Engineer: One lysine on a target helix meets several residues of the binder's CDR3 loop. The target is translation initiation factor 2 subunit alpha from Pyrococcus abyssi, and the binder is a nanobody.

Target sequence: AREYPEEGEFVVATVKRIHNYGAFLELDEYPGKEAFMHISEVASTWVRNIRDYLKEGQKVVAKVIRVDPRKGHIDLSLRRVTQQQRKAKLQEFKRAQKAENLLKLAAEKLGKDFETAWREVWVPLEEEWGEVYAAFEDAAKDGIDVLKGHVPDEWLPVLKEIIDNYVEVPTVTIDAEFEITVPKPNGVEIIKEALIRARDRANKEKDVEVKFTYLGAPRYRIDITAPDYYKAEEVLESIAEEILRVIKEAGGEATLLRKEK

Starting binder: QVQLQESGGGLVQAGGSLRLSCAASGDRFREFAMGWYRQAPGKEREFVAAITSGGSTFYADSVKGRFTISRDNAKNTVYLQMNSLKPEDTAVYYCAADLSGYWFEDVLDQYMWWGQGTQVTVSS

Here is the predicted structure of the unmutated complex.
């Protein structure tokens, strides 16, 4: 919503013109704004030929180092951006583009122009969640009702449809190992049945996926995918309790080997 | 839920050609960035090619000049034309899609959806 970026802000910019003393870039996130990157800000090493580092049309992540709104001057630095900062900014930029594309689709389906969608949906969700895509992820996880009171009710059915179709529920995966033995002629079948039963019961839960991998006697790996670490650990504890009990009742031994992540 | 389905894999002699297809569900295919990745047994999944929503294409050095990525927005399909195939190209090939429409070389895990994969085997 700001007309100009702030000093210290990381921005996505497109190289437009290159000179021996620097480059002029368009700010992708600030339509109509042009910025300058002095050759001394292109890399942390001495730059002999700026064209070894920049090409017209190239998109970069740069740090805003000076803004003068009176003159319309914006200065950028590439050398002051770490790889971690670049990656974080590109992820943020892509998430914003995804949210914008989904909101455009919602507006089309509801028969509204994008300006109306921006005012009625984007702005309130950005205010409350800090990032519109995060609001969409919360709606995907917890249901569309999390958006009630933040956007006009007429948007909710179309947003639900679009979010259900296009927004993945954020998940985490944890893993652990079991050591399992059953000293009986049919011990392998007993272990297999116990693992299958526990897996199938856990997989009936929404947004939970459990997988066992045989690592070679007596070792088995479990991978649990769930909406968050608390749920993943809860499922692991439940499965472990069942497997330990069933294997002990069968005359065997089972041990859960936890990995810290 | 966007679904991606690859087809066109198979067995081919070295020097031959295959064309992989990946059909995508949903209303906004033209807004997707699409990619192809491959994974040989015992190796990490590696980038092969990408095409942005605007049509810009990118290729791994190992396939430049031999592979061509293209898209047909009317059919919601992305293609990988693979020419001059080598035994080293043997892998499971995966289609990937991202709703942002952008592709950045050094962004890890930038795709939202992946296909099931199609096997390509290149014999000597």
């Amino acid at each position: 919503a700001r007309e100009y970026p702030e000093e210290g802000e990381f921005v996505v910019a497109t190289v437009k013109r290159i000179h021996n003393y620097g480059a002029f870039l368009e700010l992708d996130e600030y339509p109509g704004k042009e910025a300058f990157m002095h050759i001394s800000e292109v890399a942390s090493t001495w730059v002999r030929n700026i064209r070894d580092y920049l090409k017209e049309g190239q998109k970069v992540v740069a740090k805003v180092i000076r803004v003068d709104p009176r003159k319309g001057h914006i200065d950028l630095s590439l050398r002051r951006v770490t790889q971690q900062q670049r990656k974080a900014k590109l992820q943020e930029f892509k998430r914003a583009q995804k949210a914008e594309n989904l909101l455009k689709l919602a507006a089309e389906k509801l028969g509204k122009d994008f300006e109306t969608a921006w005012r009625e949906v984007w702005v309130p969700l950005e205010e409350e969640w800090g990032e519109v895509y995060a609001a969409f992820e919360d709606a995907a996880k917890d249901g569309i009702d999390v958006l009630k009171g933040h956007v006009p009710d007429e948007w909710l059915p179309v947003l639900k449809e679009i979010i259900d179709n296009y927004v993945e529920v954020p998940t985490v995966t944890i893993d652990a190992e079991f050591e399992i033995t059953v000293p009986k002629p049919n011990g392998v079948e007993i272990i297999k049945e116990a693992l299958i039963r526990a897996r199938d019961r856990a997989n009936k839960e929404k947004d939970v996926e459990v997988k066992f991998t045989y690592l070679g006697a007596p070792r088995y790996r479990i991978d649990i995918t769930a909406p968050d670490y608390y749920k993943a650990e809860e499922v692991l504890e439940s499965i472990a309790e069942e497997i330990l009990r069933v294997i002990k009742e069968a005359g065997g031994e089972a041990t859960l080997l936890r990995k810290e992540k | 839920q966007v679904q991606l389905q690859e087809s066109g894999g198979g067995l081919v002699q070295a020097g031959g050609s295959l064309r992989l297809s990946c059909a995508a569900s949903g209303d906004r295919f033209r807004e997707f960035a699409m990619g192809w990745y491959r994974q040989a047994p015992g190796k990490e999944r590696e980038f092969v090619a990408a095409i942005t929503s605007g049509g810009s294409t990118f290729y791994a050095d190992s396939v430049k000049g031999r592979f061509t990525i293209s898209r047909d927005n009317a059919k919601n399909t992305v293609y990988l034309q693979m020419n001059s195939l080598k035994p080293e190209d043997t892998a499971v090939y995966y289609c990937a899609a991202d709703l942002s429409g952008y592709w950045f070389e050094d962004v890890l895990d930038q795709y939202m959806w992946w296909g099931q994969g199609t096997q390509v085997t290149v014999s000597s």

Analyst: That lysine is K94, numbering sequentially along each chain rather than by an antibody scheme. All structures and changes in binding here are predictions, not measurements.

Engineer: Binder Y102, in CDR3, lies against target K59, F93 and Q97, with a backbone hydrogen bond to K94. Would Y102→N hold the target more firmly?

Analyst: No, it is predicted to hold far less firmly. No reliable pose emerges, but asparagine probably cannot cover the surface the ring does.

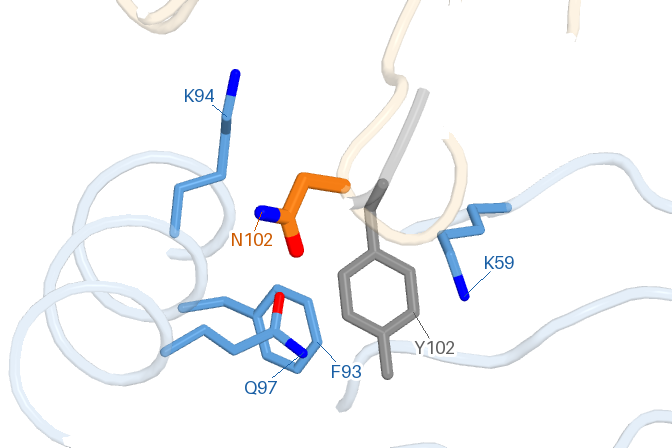
Y102→N beside target K59, F93, K94 and Q97, with the old side chain gray, the new one orange and target residues blue. Throughout, dashed lines are the polar contacts of just the one model drawn; the discussion ignores those that don't recur across predictions.

Engineer: Nearby, binder F104 sits among target K59, L90, F93 and K94. Does F104→Y enhance binding?

Analyst: No, predicted binding falls sharply, and the binder's placement is uncertain. The added hydroxyl may be costly to bury among nonpolar groups.

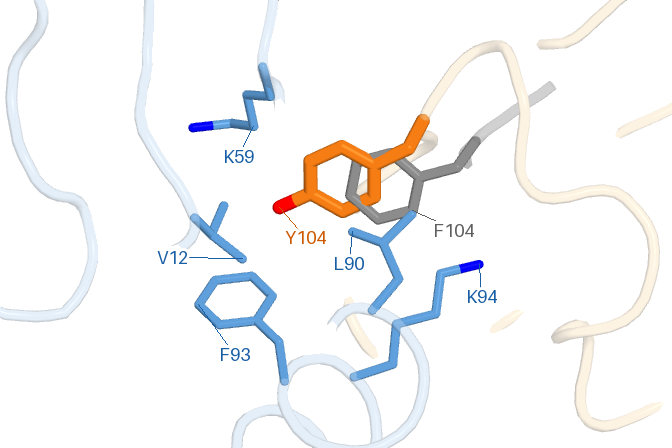
F104→Y among target V12, K59, L90, F93 and K94.

Engineer: Binder W113, ending CDR3, rests on target Y166 and hydrogen-bonds to E168. Which binds more tightly, W113→Q or the start?

Analyst: The start, by a wide predicted margin. The mutant has no dependable pose; glutamine likely cannot replace the broad aromatic face.

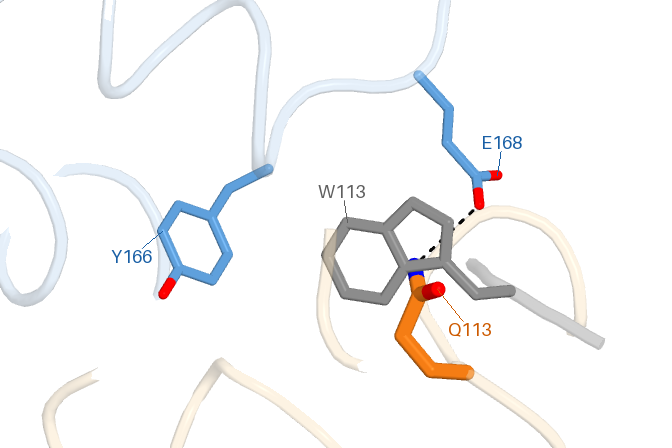
W113→Q with target Y166 and E168.

Engineer: Binder S100, in CDR3, touches target K94. What does S100→T do to binding?

Analyst: It greatly reduces computed binding. The new contacts are uncertain, though the extra methyl may crowd the loop against the helix.

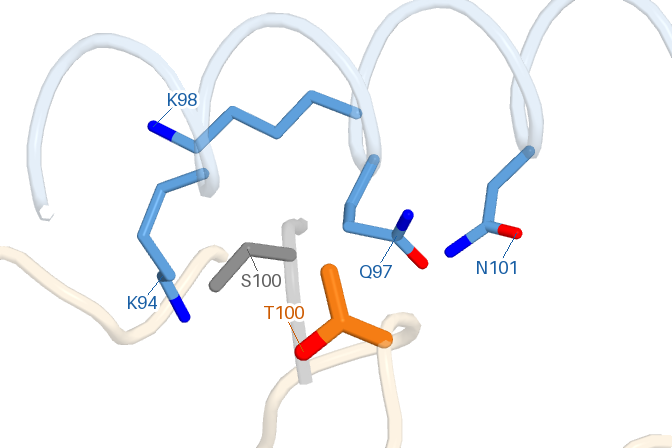
S100→T near target K94, Q97, K98 and N101.

Engineer: In CDR1, binder E31 leans on target N101. Would E31→A give a firmer hold?

Analyst: Yes, a firmer one is predicted, so this becomes the working design. Alanine only grazes N101. The gain may come from removing a charge that had no salt-bridge partner on the target.

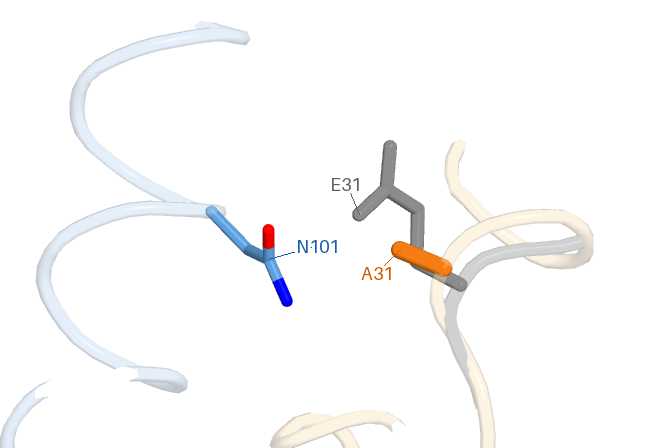
E31→A beside target N101.

Engineer: Binder Q110, in CDR3, hydrogen-bonds to target K94 through both backbone and side chain. Does Q110→W improve binding?

Analyst: No, modelled binding is far weaker, with no trustworthy pose. Tryptophan lacks the amide oxygen that can accept lysine's hydrogen bond, and its bulk may also interfere.

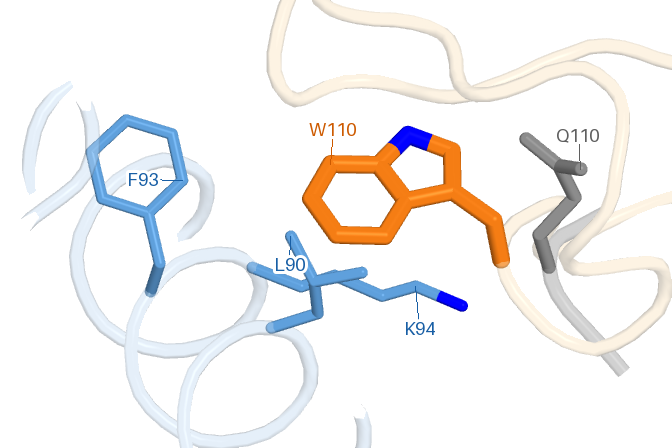
Q110→W near target L90, F93 and K94.

Engineer: Binder R28, in CDR1, contacts target L105 and forms a salt bridge with E108. Which binds more tightly, R28→M or the working design?

Analyst: The mutant is predicted to, and the substitution is carried forward. Methionine loses the salt bridge but settles against target N101, L102, L105 and Y166, while binder S100 gains a hydrogen bond to target K94. This largely nonpolar patch seems to suit a hydrophobic chain better than a charged one.

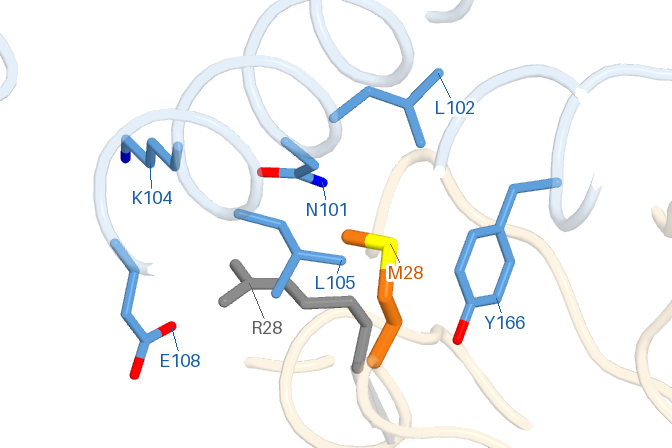
R28→M among target N101, L102, L105, E108 and Y166.

Engineer: Binder M112, in CDR3, lies along target K98. How would you sum up M112→K?

Analyst: Predicted binding is essentially unaltered, so methionine stays. Lysine touches target E168 and hydrogen-bonds to the Y166 backbone, but binder Q1 loses its backbone bond to target N165. These changes may cancel.

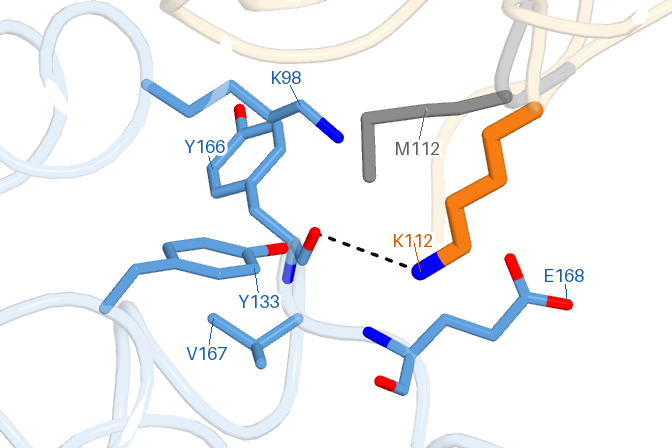
M112→K near target K98, Y166 and E168.

Engineer: Binder V107, in CDR3, touches target L90. Would V107→F grip more firmly?

Analyst: No, the expected grip is about the same, and valine stays. The ring reaches target L90, Q91 and K94, but binder D106 loses its salt bridge to target R86, possibly offsetting the added packing.

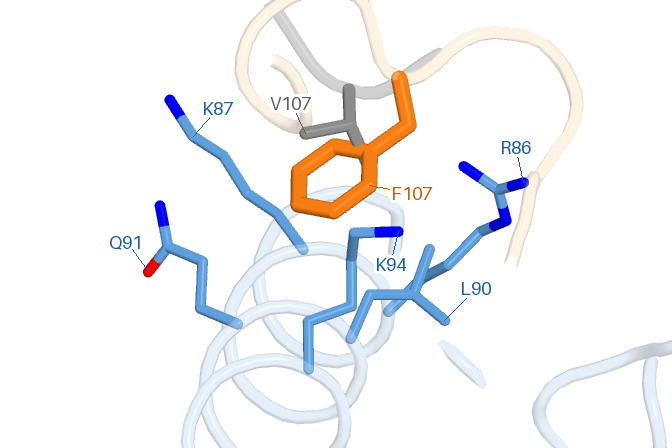
V107→F beside target R86, L90, Q91 and K94.

Engineer: Does M112→Y, replacing the methionine against target K98, enhance binding?

Analyst: No, computed binding hardly moves, so it is not kept. Tyrosine finds no lasting target contact. Binder D109 gains a salt bridge to target K98, while binder S100 and Y102 lose hydrogen bonds to target K94. Methionine's own contact appears dispensable.

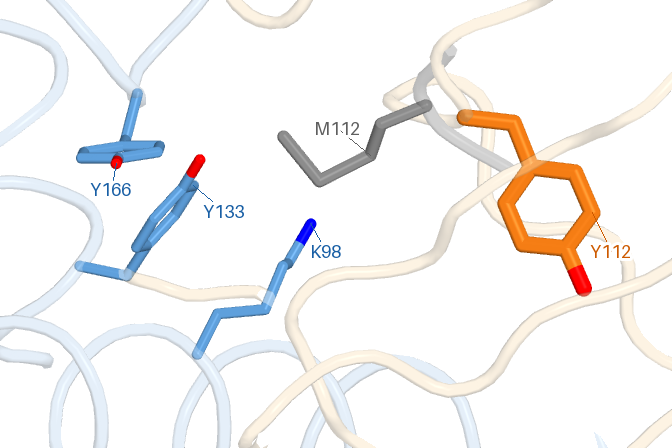
M112→Y near target K98, Y133 and Y166.

Engineer: M112→Q replaces that same neighbor of target K98. Does this mutant or the working design bind more tightly?

Analyst: The mutant, by a slight predicted margin, and it becomes the working design. Glutamine only brushes target K98 and E168. A neutral polar chain may suit this spot, but the contacts don't explain its edge over lysine or tyrosine.

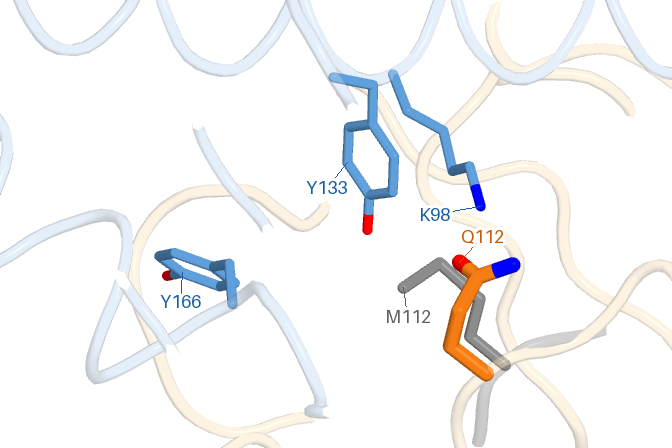
M112→Q near target K98, Y133 and Y166.

Engineer: Binder M28 now rests against target N101, L105 and Y166. What is the consequence of M28→F?

Analyst: Slightly reduced binding is predicted, so methionine stays. Phenylalanine keeps those contacts and adds target L102, but binder D27 loses contacts with target L105 and Y166, as does binder A31 with target N101. The rigid ring may displace its neighbors.

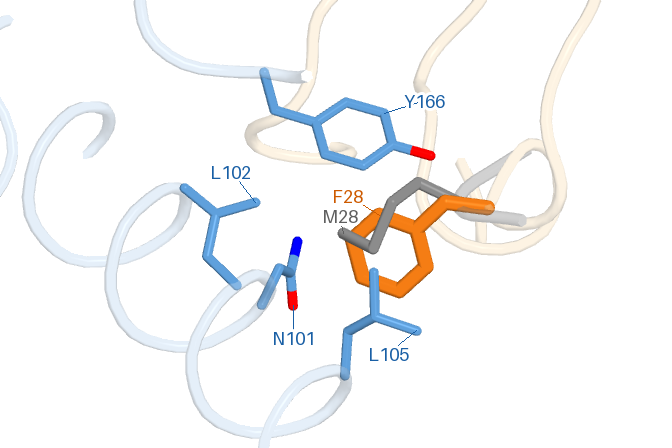
M28→F among target N101, L102, L105 and Y166.

Engineer: Binder G101, in CDR3, has no consistent target contact. Would G101→L hold on more firmly?

Analyst: No, far less firmly in the prediction, so glycine stays. Leucine touches target K59 and makes a backbone hydrogen bond to Q97. However, binder Y102 comes away from target K59 and F93, and binder S100 loses its bond to target K94. Glycine probably permits the loop shape that seats them.

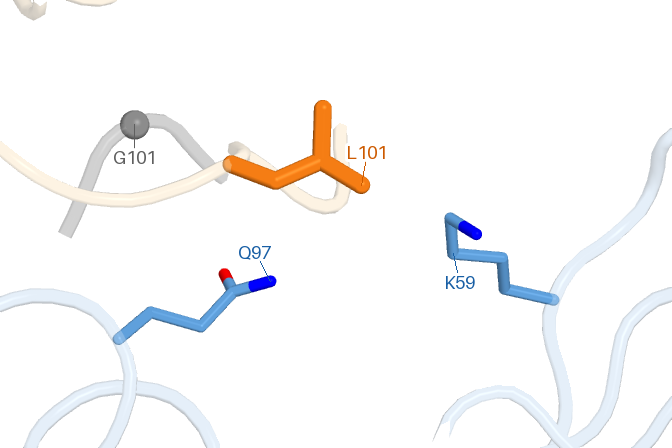
G101→L beside target K59 and Q97.

Engineer: Does M28→I, replacing the methionine against target N101, L105 and Y166, strengthen binding?

Analyst: No, predicted binding is about equal, and methionine remains. Isoleucine covers the same residues plus target L102. Binder R30 gains a salt bridge to target E108, while binder Q1 loses its bond to target N165. Either nonaromatic hydrophobic chain seems to fit.

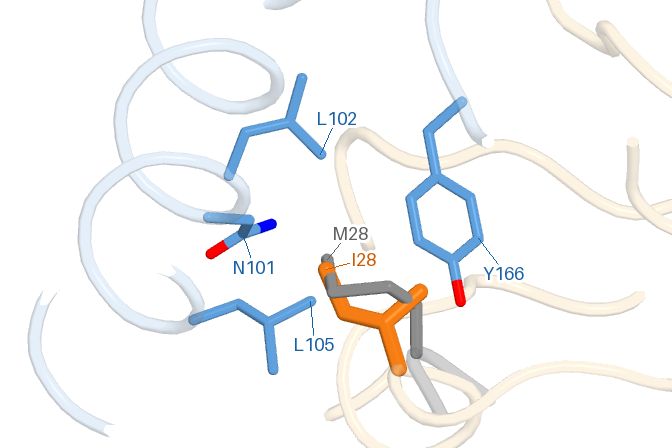
M28→I among target N101, L102, L105 and Y166.

Engineer: Which design ranks best overall?

Analyst: The one carrying R28→M + E31→A + M112→Q. It is predicted to bind far better than the start, with a confidently modelled interface.

Its sequence: QVQLQESGGGLVQAGGSLRLSCAASGDMFRAFAMGWYRQAPGKEREFVAAITSGGSTFYADSVKGRFTISRDNAKNTVYLQMNSLKPEDTAVYYCAADLSGYWFEDVLDQYQWWGQGTQVTVSS

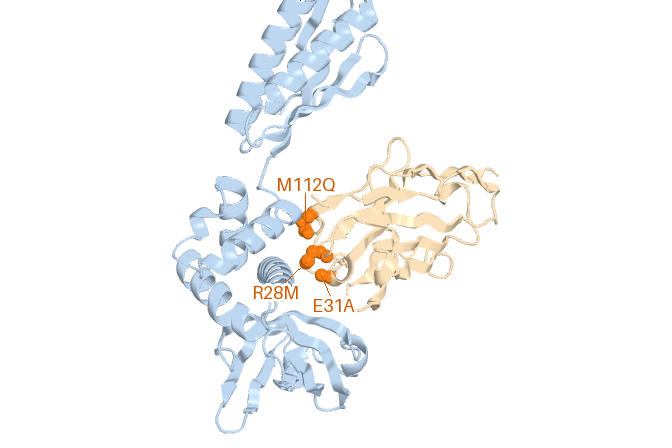
The final complex, with the target pale blue, the binder pale orange and the side chains of R28→M + E31→A + M112→Q as orange spheres.

Engineer: What does this target want from a binder?

Analyst: The predictions favor polar partners around target K94: a salt bridge from binder D98 and hydrogen bonds from S100 and Q110. They also favor aromatic packing, with binder Y102 and F104 against target K59 and F93, and binder W113 against target Y166. Binder D27 and D106 pair with target K109 and R86, respectively, and binder L99 meets target K98 and L102, though no mutant tests those positions or D98.

On the binder, the favored choices are methionine or isoleucine at 28, alanine over glutamate at 31, and glycine at 101. Position 112 is tolerant, with a slight preference for glutamine, and extra bulk at 107 brings no predicted gain. The predictions argue against removing the rings at 102 or 113, adding a hydroxyl at 104, or enlarging 100, 101 or 110.